The target is an Immunity MXAN-0049 protein domain-containing protein from Capnocytophaga.

Target sequence: MCYKISQFYKRDVSFAYSEAQNPISWLDFFSGEKLNIEASLVFIVDRLDTYLHTYDILPTIGAPLVSSRFRNLFLHLVDKEEIEFFPAHIVDKKGNHDDTFFALNILQLIPCLDKEKSIFEIDEDNYYSIKKWFIETQKMESYSIVRMKEHSSYIIVSEEFKNICEREKLKGFNFTEEGYSIWR

Starting nanobody, numbered sequentially along the chain: EVQLVESGGGLVQPGGSLRLSCAASGRVLGILGAAWYRQAPGKGRELVAGISLDGSTRYADSVKGRFTISRDNAKNTLYLQMNSLRPEDTAVYYCVALILVALDETGSEPEPQLYWGQGTLVTVSS

Backbone model:
């Protein structure tokens, strides 16, 4: 069974990738390609708050931001060329900063949507608008974490990935099962 | 139900101007980041201009000083003002946006999703 991940946070907040301050575009994190980045990536938030360091993933625009604990748990996925990490520099509107998080780049862009079971529409650019999703399990056999090629905002994870997150009590993840309908 | 629709393309003489629009419709709660790409015949898509939620921008070197990306958050619309157009600007122009989408009518947990427009053709002919 596969799961789609999303993030939650105690308050309504987003950590926004700064297009102007970084060497690459936010869209490059959706490509499944390695990035040549030698600097910390800048993210902007309204304010740094007291909840931040209790979280292992943050609600971001662009690349997900993950804790050092997440990075240590999943270093083996770097060796498998499934992910890479970049240091992040989070700045609030008062000039406070935090440097303890990492931007996560997902290197596997996999056409894993089950086209027989899923409910979707395809536009003229071959872009998928998904109403109900299932995963073609064989396409996920070799991977722990991928972006769905048909709709690259979908980050799909294995059950083992989810079980590790739950066993280690990583905070900030939501896991949605296959067959979930976006429209209810 | 969420759609990005480009408009404003067409035929223009060298040195002319065009303004492209990209309107987001549907259950849109906000546009978190956006860009314009273009694809000339026989070439790959290339970034033209990007804008993030904080208003910061990026331009390809080939268009700096001639093109301006902007947005109208109230209308969920992106713009690309193209001045001093050249024949090499001839391409299909695509908008792309990371859109915060309401997943149901009660406003339960919104989710960012990536959308591409269908493209609009710009032809700059001598």

All structures and outcomes here are computed predictions, and none has been confirmed by experiment.

## Design 1: position 57

The binder gets T to Q at position 57 in CDR2, where threonine only grazes target E19 and A20. Compared with the start, this produces equivalent predicted binding. Glutamine is just as peripheral, which probably explains the tie, although binder S56 loses its hydrogen bond to target A20. The starting sequence remains the working design.

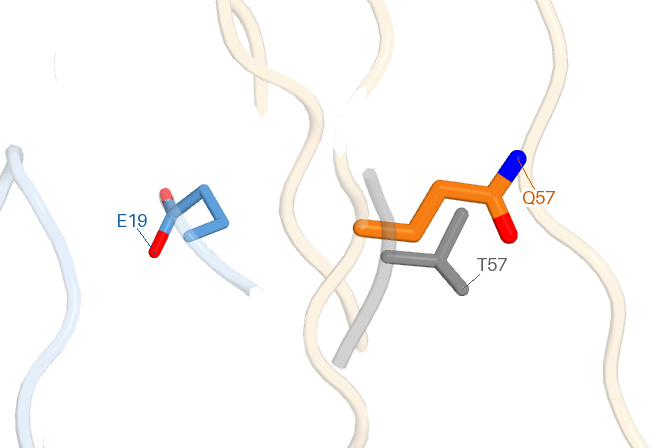
T to Q at position 57 near target E19, with the old side chain gray, the new one orange and target residues blue. Dashes in these pictures mark polar contacts in a single prediction; the text goes by what most predictions agree on, which may be fewer bonds.

## Design 2: position 109

Next is E to Y at position 109, a CDR3 site with no consistent target contact. The variant is predicted to engage the target more strongly and becomes the working design. Tyrosine lies against target R184, whose backbone now hydrogen-bonds to that of binder L103. Aromatic rings pair well with arginine, which may steady this loop.

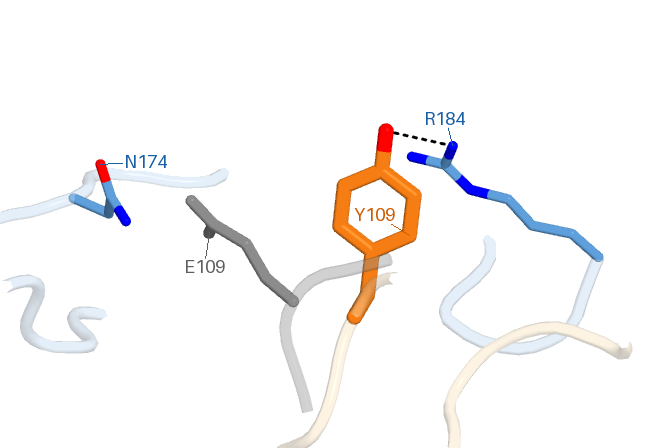
E to Y at position 109, with target N174 and R184.

## Design 3: positions 34 and 105

A to W at position 34 in CDR1 comes with E to M at position 105 in CDR3. The alanine brushes target W26, and the glutamate has no steady partner. Predicted affinity falls below the working design's, so both edits are dropped. Tryptophan gains nothing, while methionine reaches target R184. Binder L103 loses its bond to that arginine, and binder R27 leaves target W183. Either edit could be responsible.

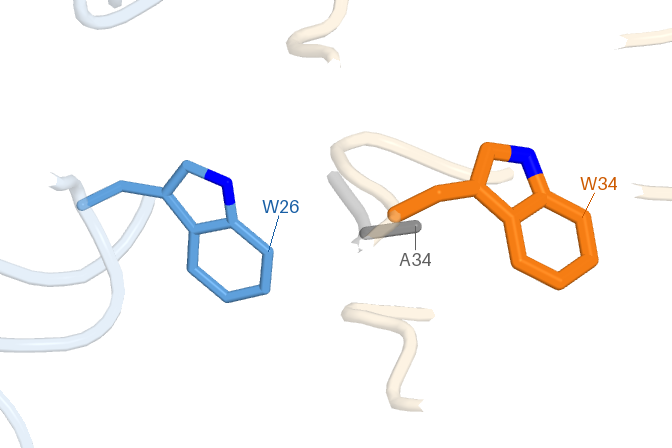
A to W at position 34, beside target W26.

## Design 4: position 113

Q to N at position 113 shortens a CDR3 side chain resting on target H151. It produces looser modelled binding and is discarded. Asparagine keeps that contact and hydrogen-bonds to target S153, but contacts with target L27, W183 and R184 are lost elsewhere, apparently outweighing the gain.

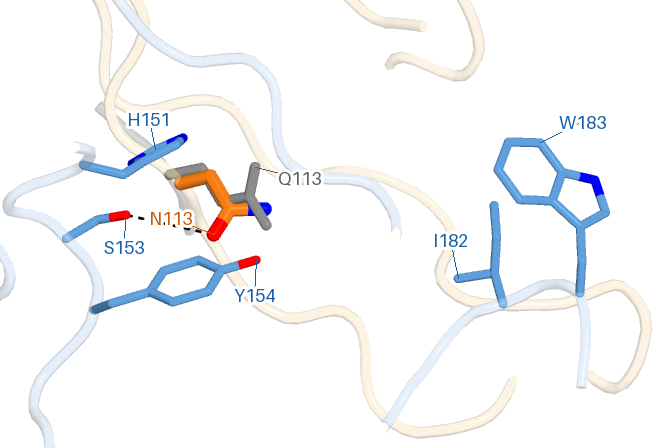
Q to N at position 113, with target H151, S153 and Y154.

## Design 5: position 101

V to A at position 101 trims a CDR3 residue touching target W183. This variant is expected to engage less strongly, so valine stays. Alanine has no stable contact, and other contacts with target W183 and R184 disappear. Valine may help seat the loop, and new hydrogen bonds to target H151 and S153 do not compensate.

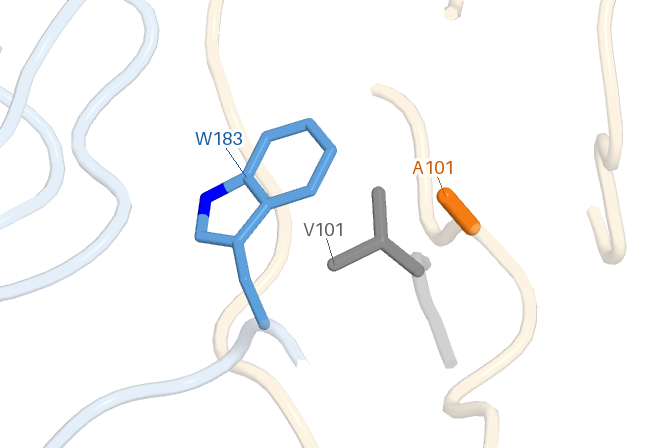
V to A at position 101, beside target W183.

## Design 6: position 114

The edit is L to F at position 114 in CDR3. Leucine sits against target W26, L27 and F30, with backbone hydrogen bonds to target Y127 and S153. Predicted affinity drops sharply, and the edit is rejected. The binder cannot be placed reliably, so new contacts are unknown. The rigid ring may not fit this hydrophobic patch.

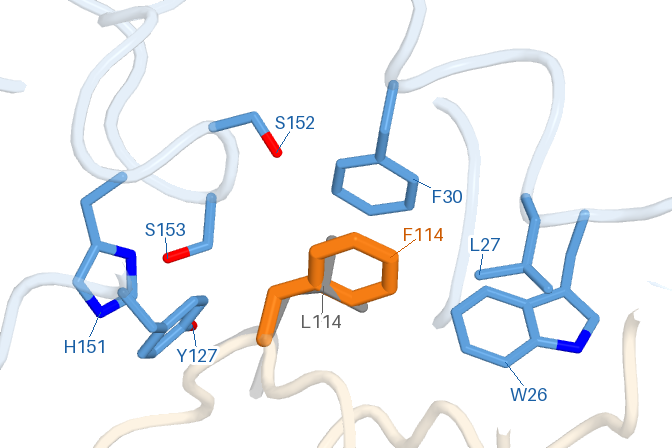
L to F at position 114, with target W26, L27 and F30.

## Design 7: position 113

Q to F at position 113 puts a ring where glutamine meets target H151. It produces about the same computed binding, so glutamine stays. Phenylalanine touches target H151, Y154 and I182, while binder R27 loses target W183. There seems to be room for a ring, but no net benefit.

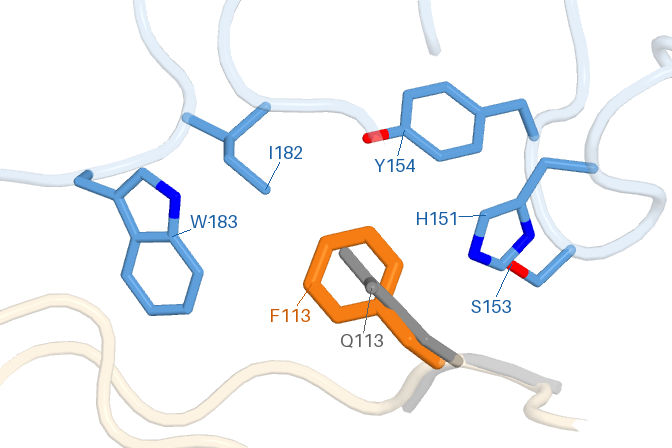
Q to F at position 113, with target H151, Y154 and I182.

## Design 8: position 113

Q to R at position 113 makes that same neighbor of target H151 positively charged. The variant is predicted to engage far less strongly and is set aside. No dependable complex emerges. Since phenylalanine is tolerated, charge or reach is a likelier problem than bulk alone.

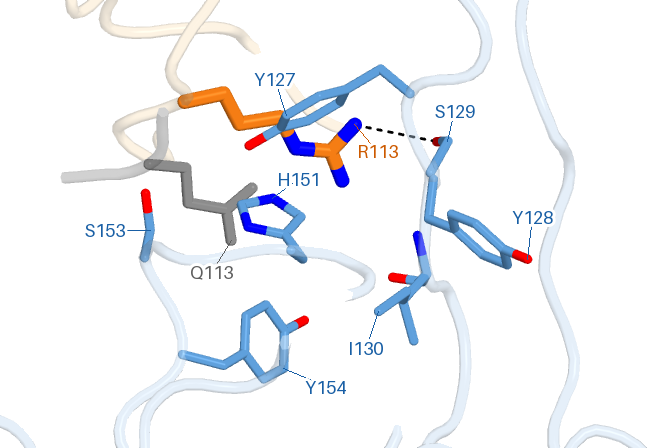
Q to R at position 113, with target Y128, H151 and Y154.

## Design 9: position 53

L to N at position 53 makes a CDR2 residue lying against target A16 and I61 polar. Predicted affinity improves, and the edit joins the working design. Asparagine keeps both contacts, while binder Y109 and Y115 lose their packing against target R184 and Y127, respectively. The contacts do not explain the gain.

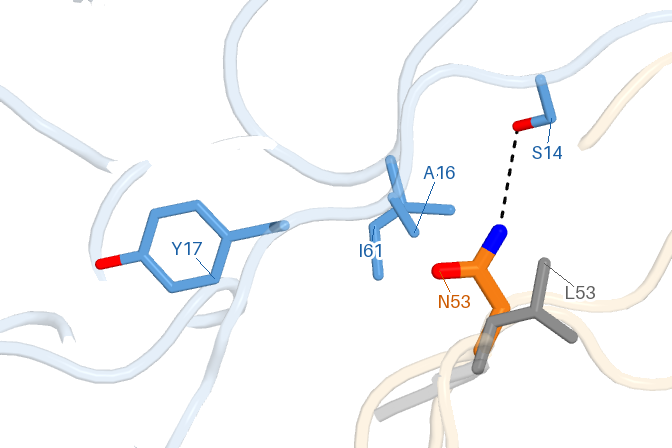
L to N at position 53, with target A16, Y17 and I61.

## Design 10: position 54

D to L at position 54 removes a CDR2 charge that touches target A16. This produces looser predicted binding and is not kept. Leucine adds contact with target I44, and binder T57 gains a backbone bond to target A20, but binder S52 loses its hydrogen bond to target Y17. A hydrophobic residue here may unsettle the loop.

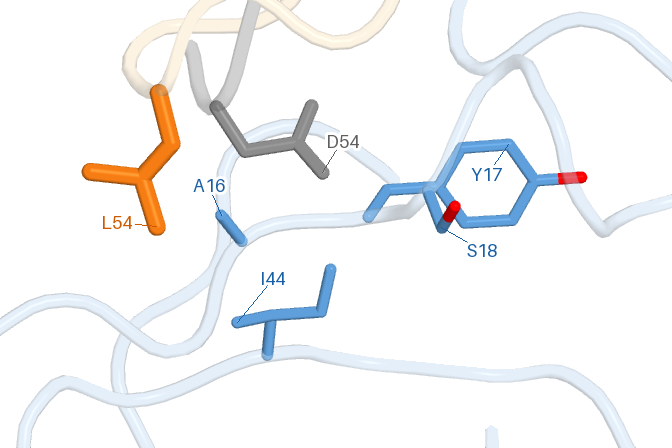
D to L at position 54, with target A16, Y17 and I44.

## Design 11: position 114

L to F at position 114 returns, now with binder N53 present. The leucine contacts target W26, L27 and F30, and its backbone bonds to target Y127, H151 and S153. The variant is modelled as engaging far less strongly, again without a trustworthy placement. Leucine stays, and the repeat suggests that its shape matters.

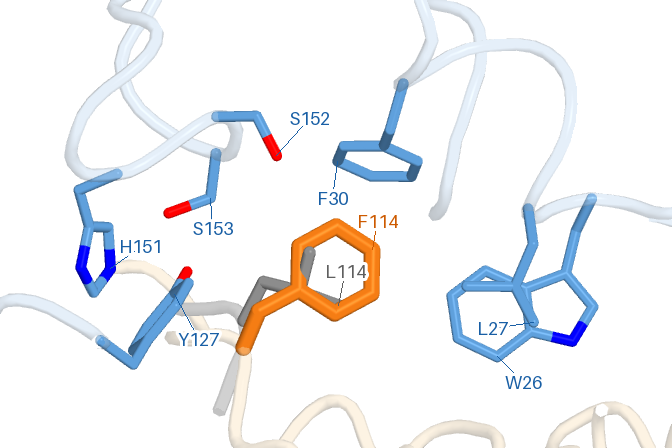
L to F at position 114, among target W26, L27, F30 and Y127.

## Design 12: positions 34 and 53

A to V at position 34 accompanies N to W at position 53. The alanine skims target W26, and the asparagine touches target A16 and I61. Expected affinity is greatly diminished, so neither edit is kept. Valine remains marginal, tryptophan loses target I61, and CDR3 loses contacts with target H151, S153 and I182. Added bulk may displace the binder, though the edits cannot be judged separately.

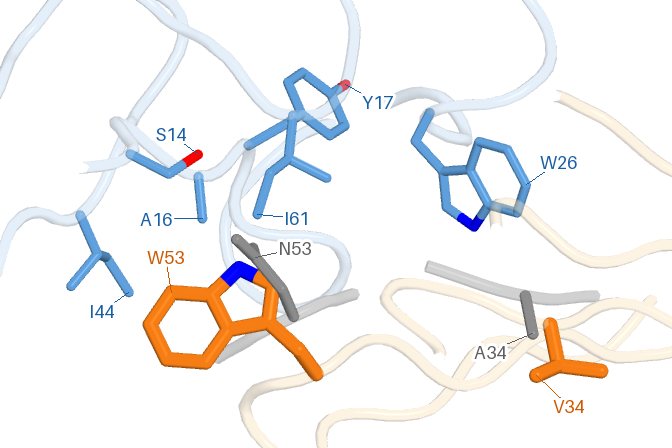
N to W at position 53 and A to V at position 34, with target A16, W26 and I61.

## Design 13: position 54

D to F at position 54 replaces the aspartate against target A16 with a ring. It produces much looser predicted binding, so aspartate stays. Phenylalanine touches the same residue, leaving the drop unexplained by contacts. Together with the leucine result, it suggests this site prefers something small or polar.

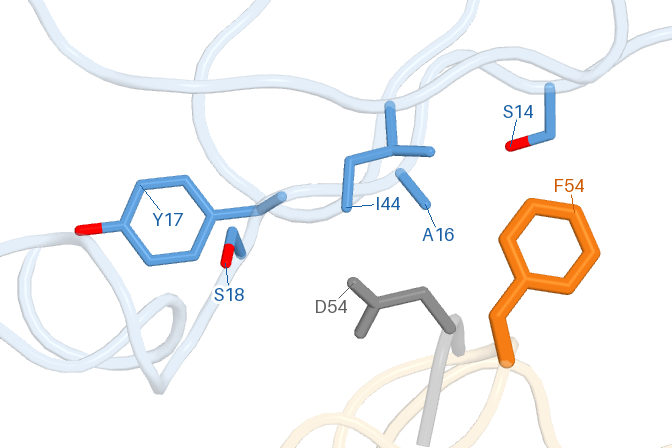
D to F at position 54, with target A16, S18 and I44.

## Design 14: position 33

G to A at position 33 adds a methyl group in CDR1, where glycine hardly reaches target W26 and I61. The variant is predicted to engage more strongly and is carried forward. Alanine settles against target W26, and new hydrogen bonds link binder A34, N53 and D54 to target W26, Y17 and S18, respectively. The methyl probably fills a small gap and restrains the backbone.

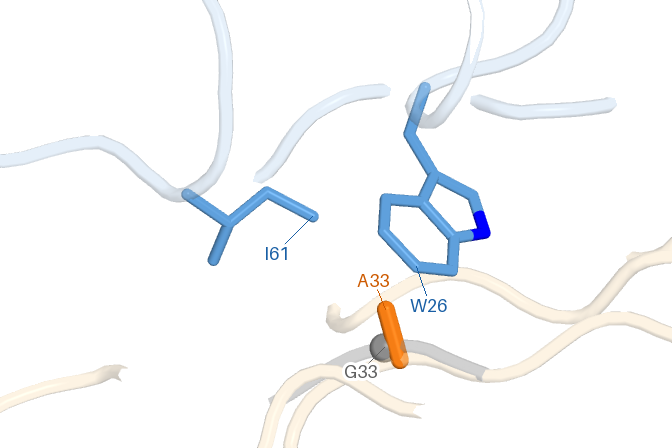
G to A at position 33, with target W26 and I61.

## Design 15: positions 53 and 57

N to Q at position 53 is paired with T to Y at position 57. The asparagine touches target A16 and I61 and bonds to the target Y17 backbone, while the threonine grazes target E19 and A20. Computed affinity falls steeply, and both edits are dropped. Glutamine keeps only target I61, tyrosine stays peripheral, and binder I51 loses its bond to target W26. The longer amide may be misaligned, but its effect is not isolated.

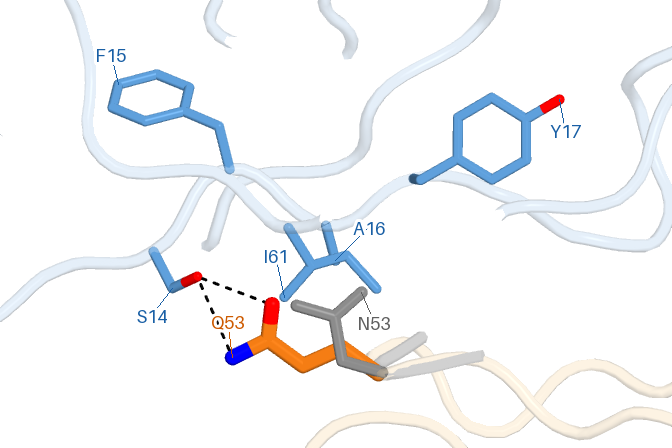
N to Q at position 53, with target A16, Y17 and I61.

## Design 16: positions 51 and 115

I to Y at position 51 in CDR2 comes with Y to M at position 115 in CDR3. The isoleucine's backbone bonds to target W26, and the old tyrosine touches target Y127 and H151. Together the edits produce tighter predicted binding, and both enter the working design.

The backbone bond persists, and methionine touches only target Y127. Binder E111 gains hydrogen bonds to target H151 and Y154, and binder Y109 meets target I182, although some contacts go, including binder V101 with target W183. CDR3 may be settling more favorably, but neither edit can take sole credit.

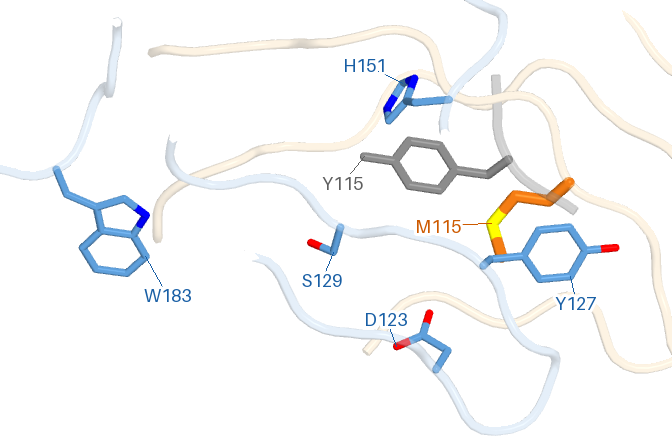
Y to M at position 115, with target Y127 and H151.

## Design 17: position 98

L to Y at position 98 enlarges a CDR3 residue nestled against target W26, F30 and I61. The variant is expected to engage less strongly, so leucine stays. Tyrosine keeps those neighbors, but hydrogen bonds to target W26, D125 and H151 disappear elsewhere. The larger, more polar side chain may wedge the surfaces apart.

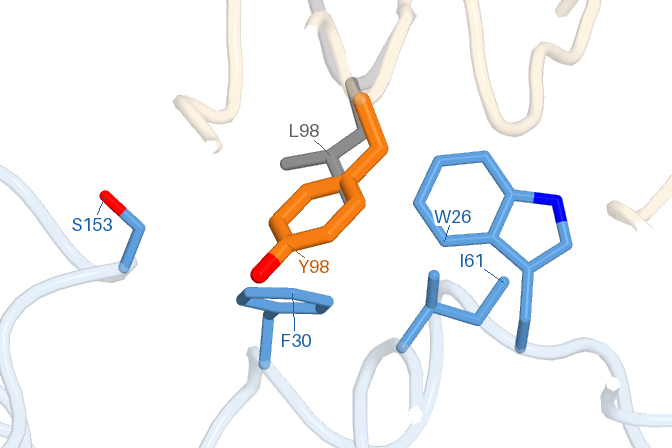
L to Y at position 98, with target W26, F30 and I61.

## Design 18: position 52

S to Y at position 52 replaces a CDR2 serine that touches target Y17 and E19 and hydrogen-bonds to the former's backbone. Predicted affinity is much reduced, and the edit is discarded. Tyrosine contacts target A16, Y17 and W26 without that bond, and binder N53 loses its hold on target A16, Y17 and I61. The ring probably crowds out its neighbor.

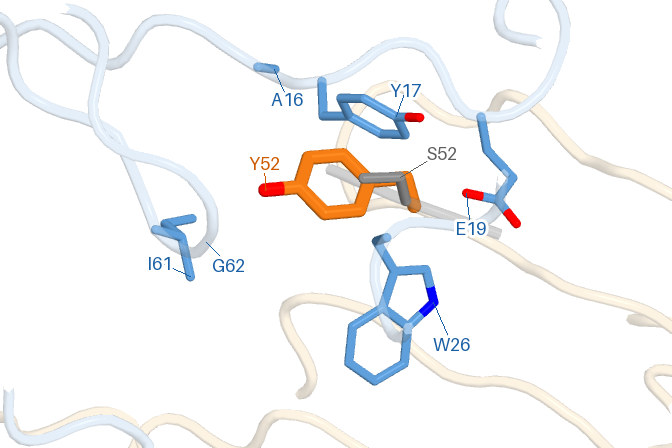
S to Y at position 52, with target A16, Y17 and W26.

## What the predictions favor

The best design carries A33, Y51, N53, Y109 and M115. It is predicted to bind far better than the start, with a confidently modelled interface.

Final sequence: EVQLVESGGGLVQPGGSLRLSCAASGRVLGILAAAWYRQAPGKGRELVAGYSNDGSTRYADSVKGRFTISRDNAKNTLYLQMNSLRPEDTAVYYCVALILVALDETGSYPEPQLMWGQGTLVTVSS

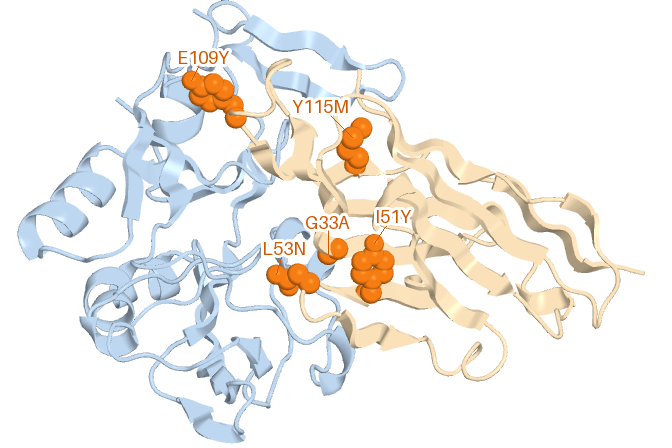
The final complex, with the target pale blue, the binder pale orange and side chains that differ from the start as orange spheres.

Against the hydrophobic patch of target W26, L27, F30 and I61, the predictions favor aliphatic side chains: alanine at binder position 33 and leucine at 98 and 114. Binder L32, Y37, V96 and W116 also cover this patch, though they are untested.

Along target A16 to I24, they favor compact polar residues that can hydrogen-bond, namely binder S52, N53 and D54, supported by S56 and R58. Elsewhere, binder E111 forms a salt bridge with target K4, tyrosine beats glutamate at binder position 109, and valine beats alanine at 101. Glutamine or phenylalanine suits position 113, while Y51 and M115 are supported only as a pair.

In the binder, the predictions argue against aromatic rings at 52, 98 and 114, hydrophobic residues at 54, and asparagine or arginine at 113. Larger residues at 34 and 53 also look unfavorable, although that evidence comes only from paired edits.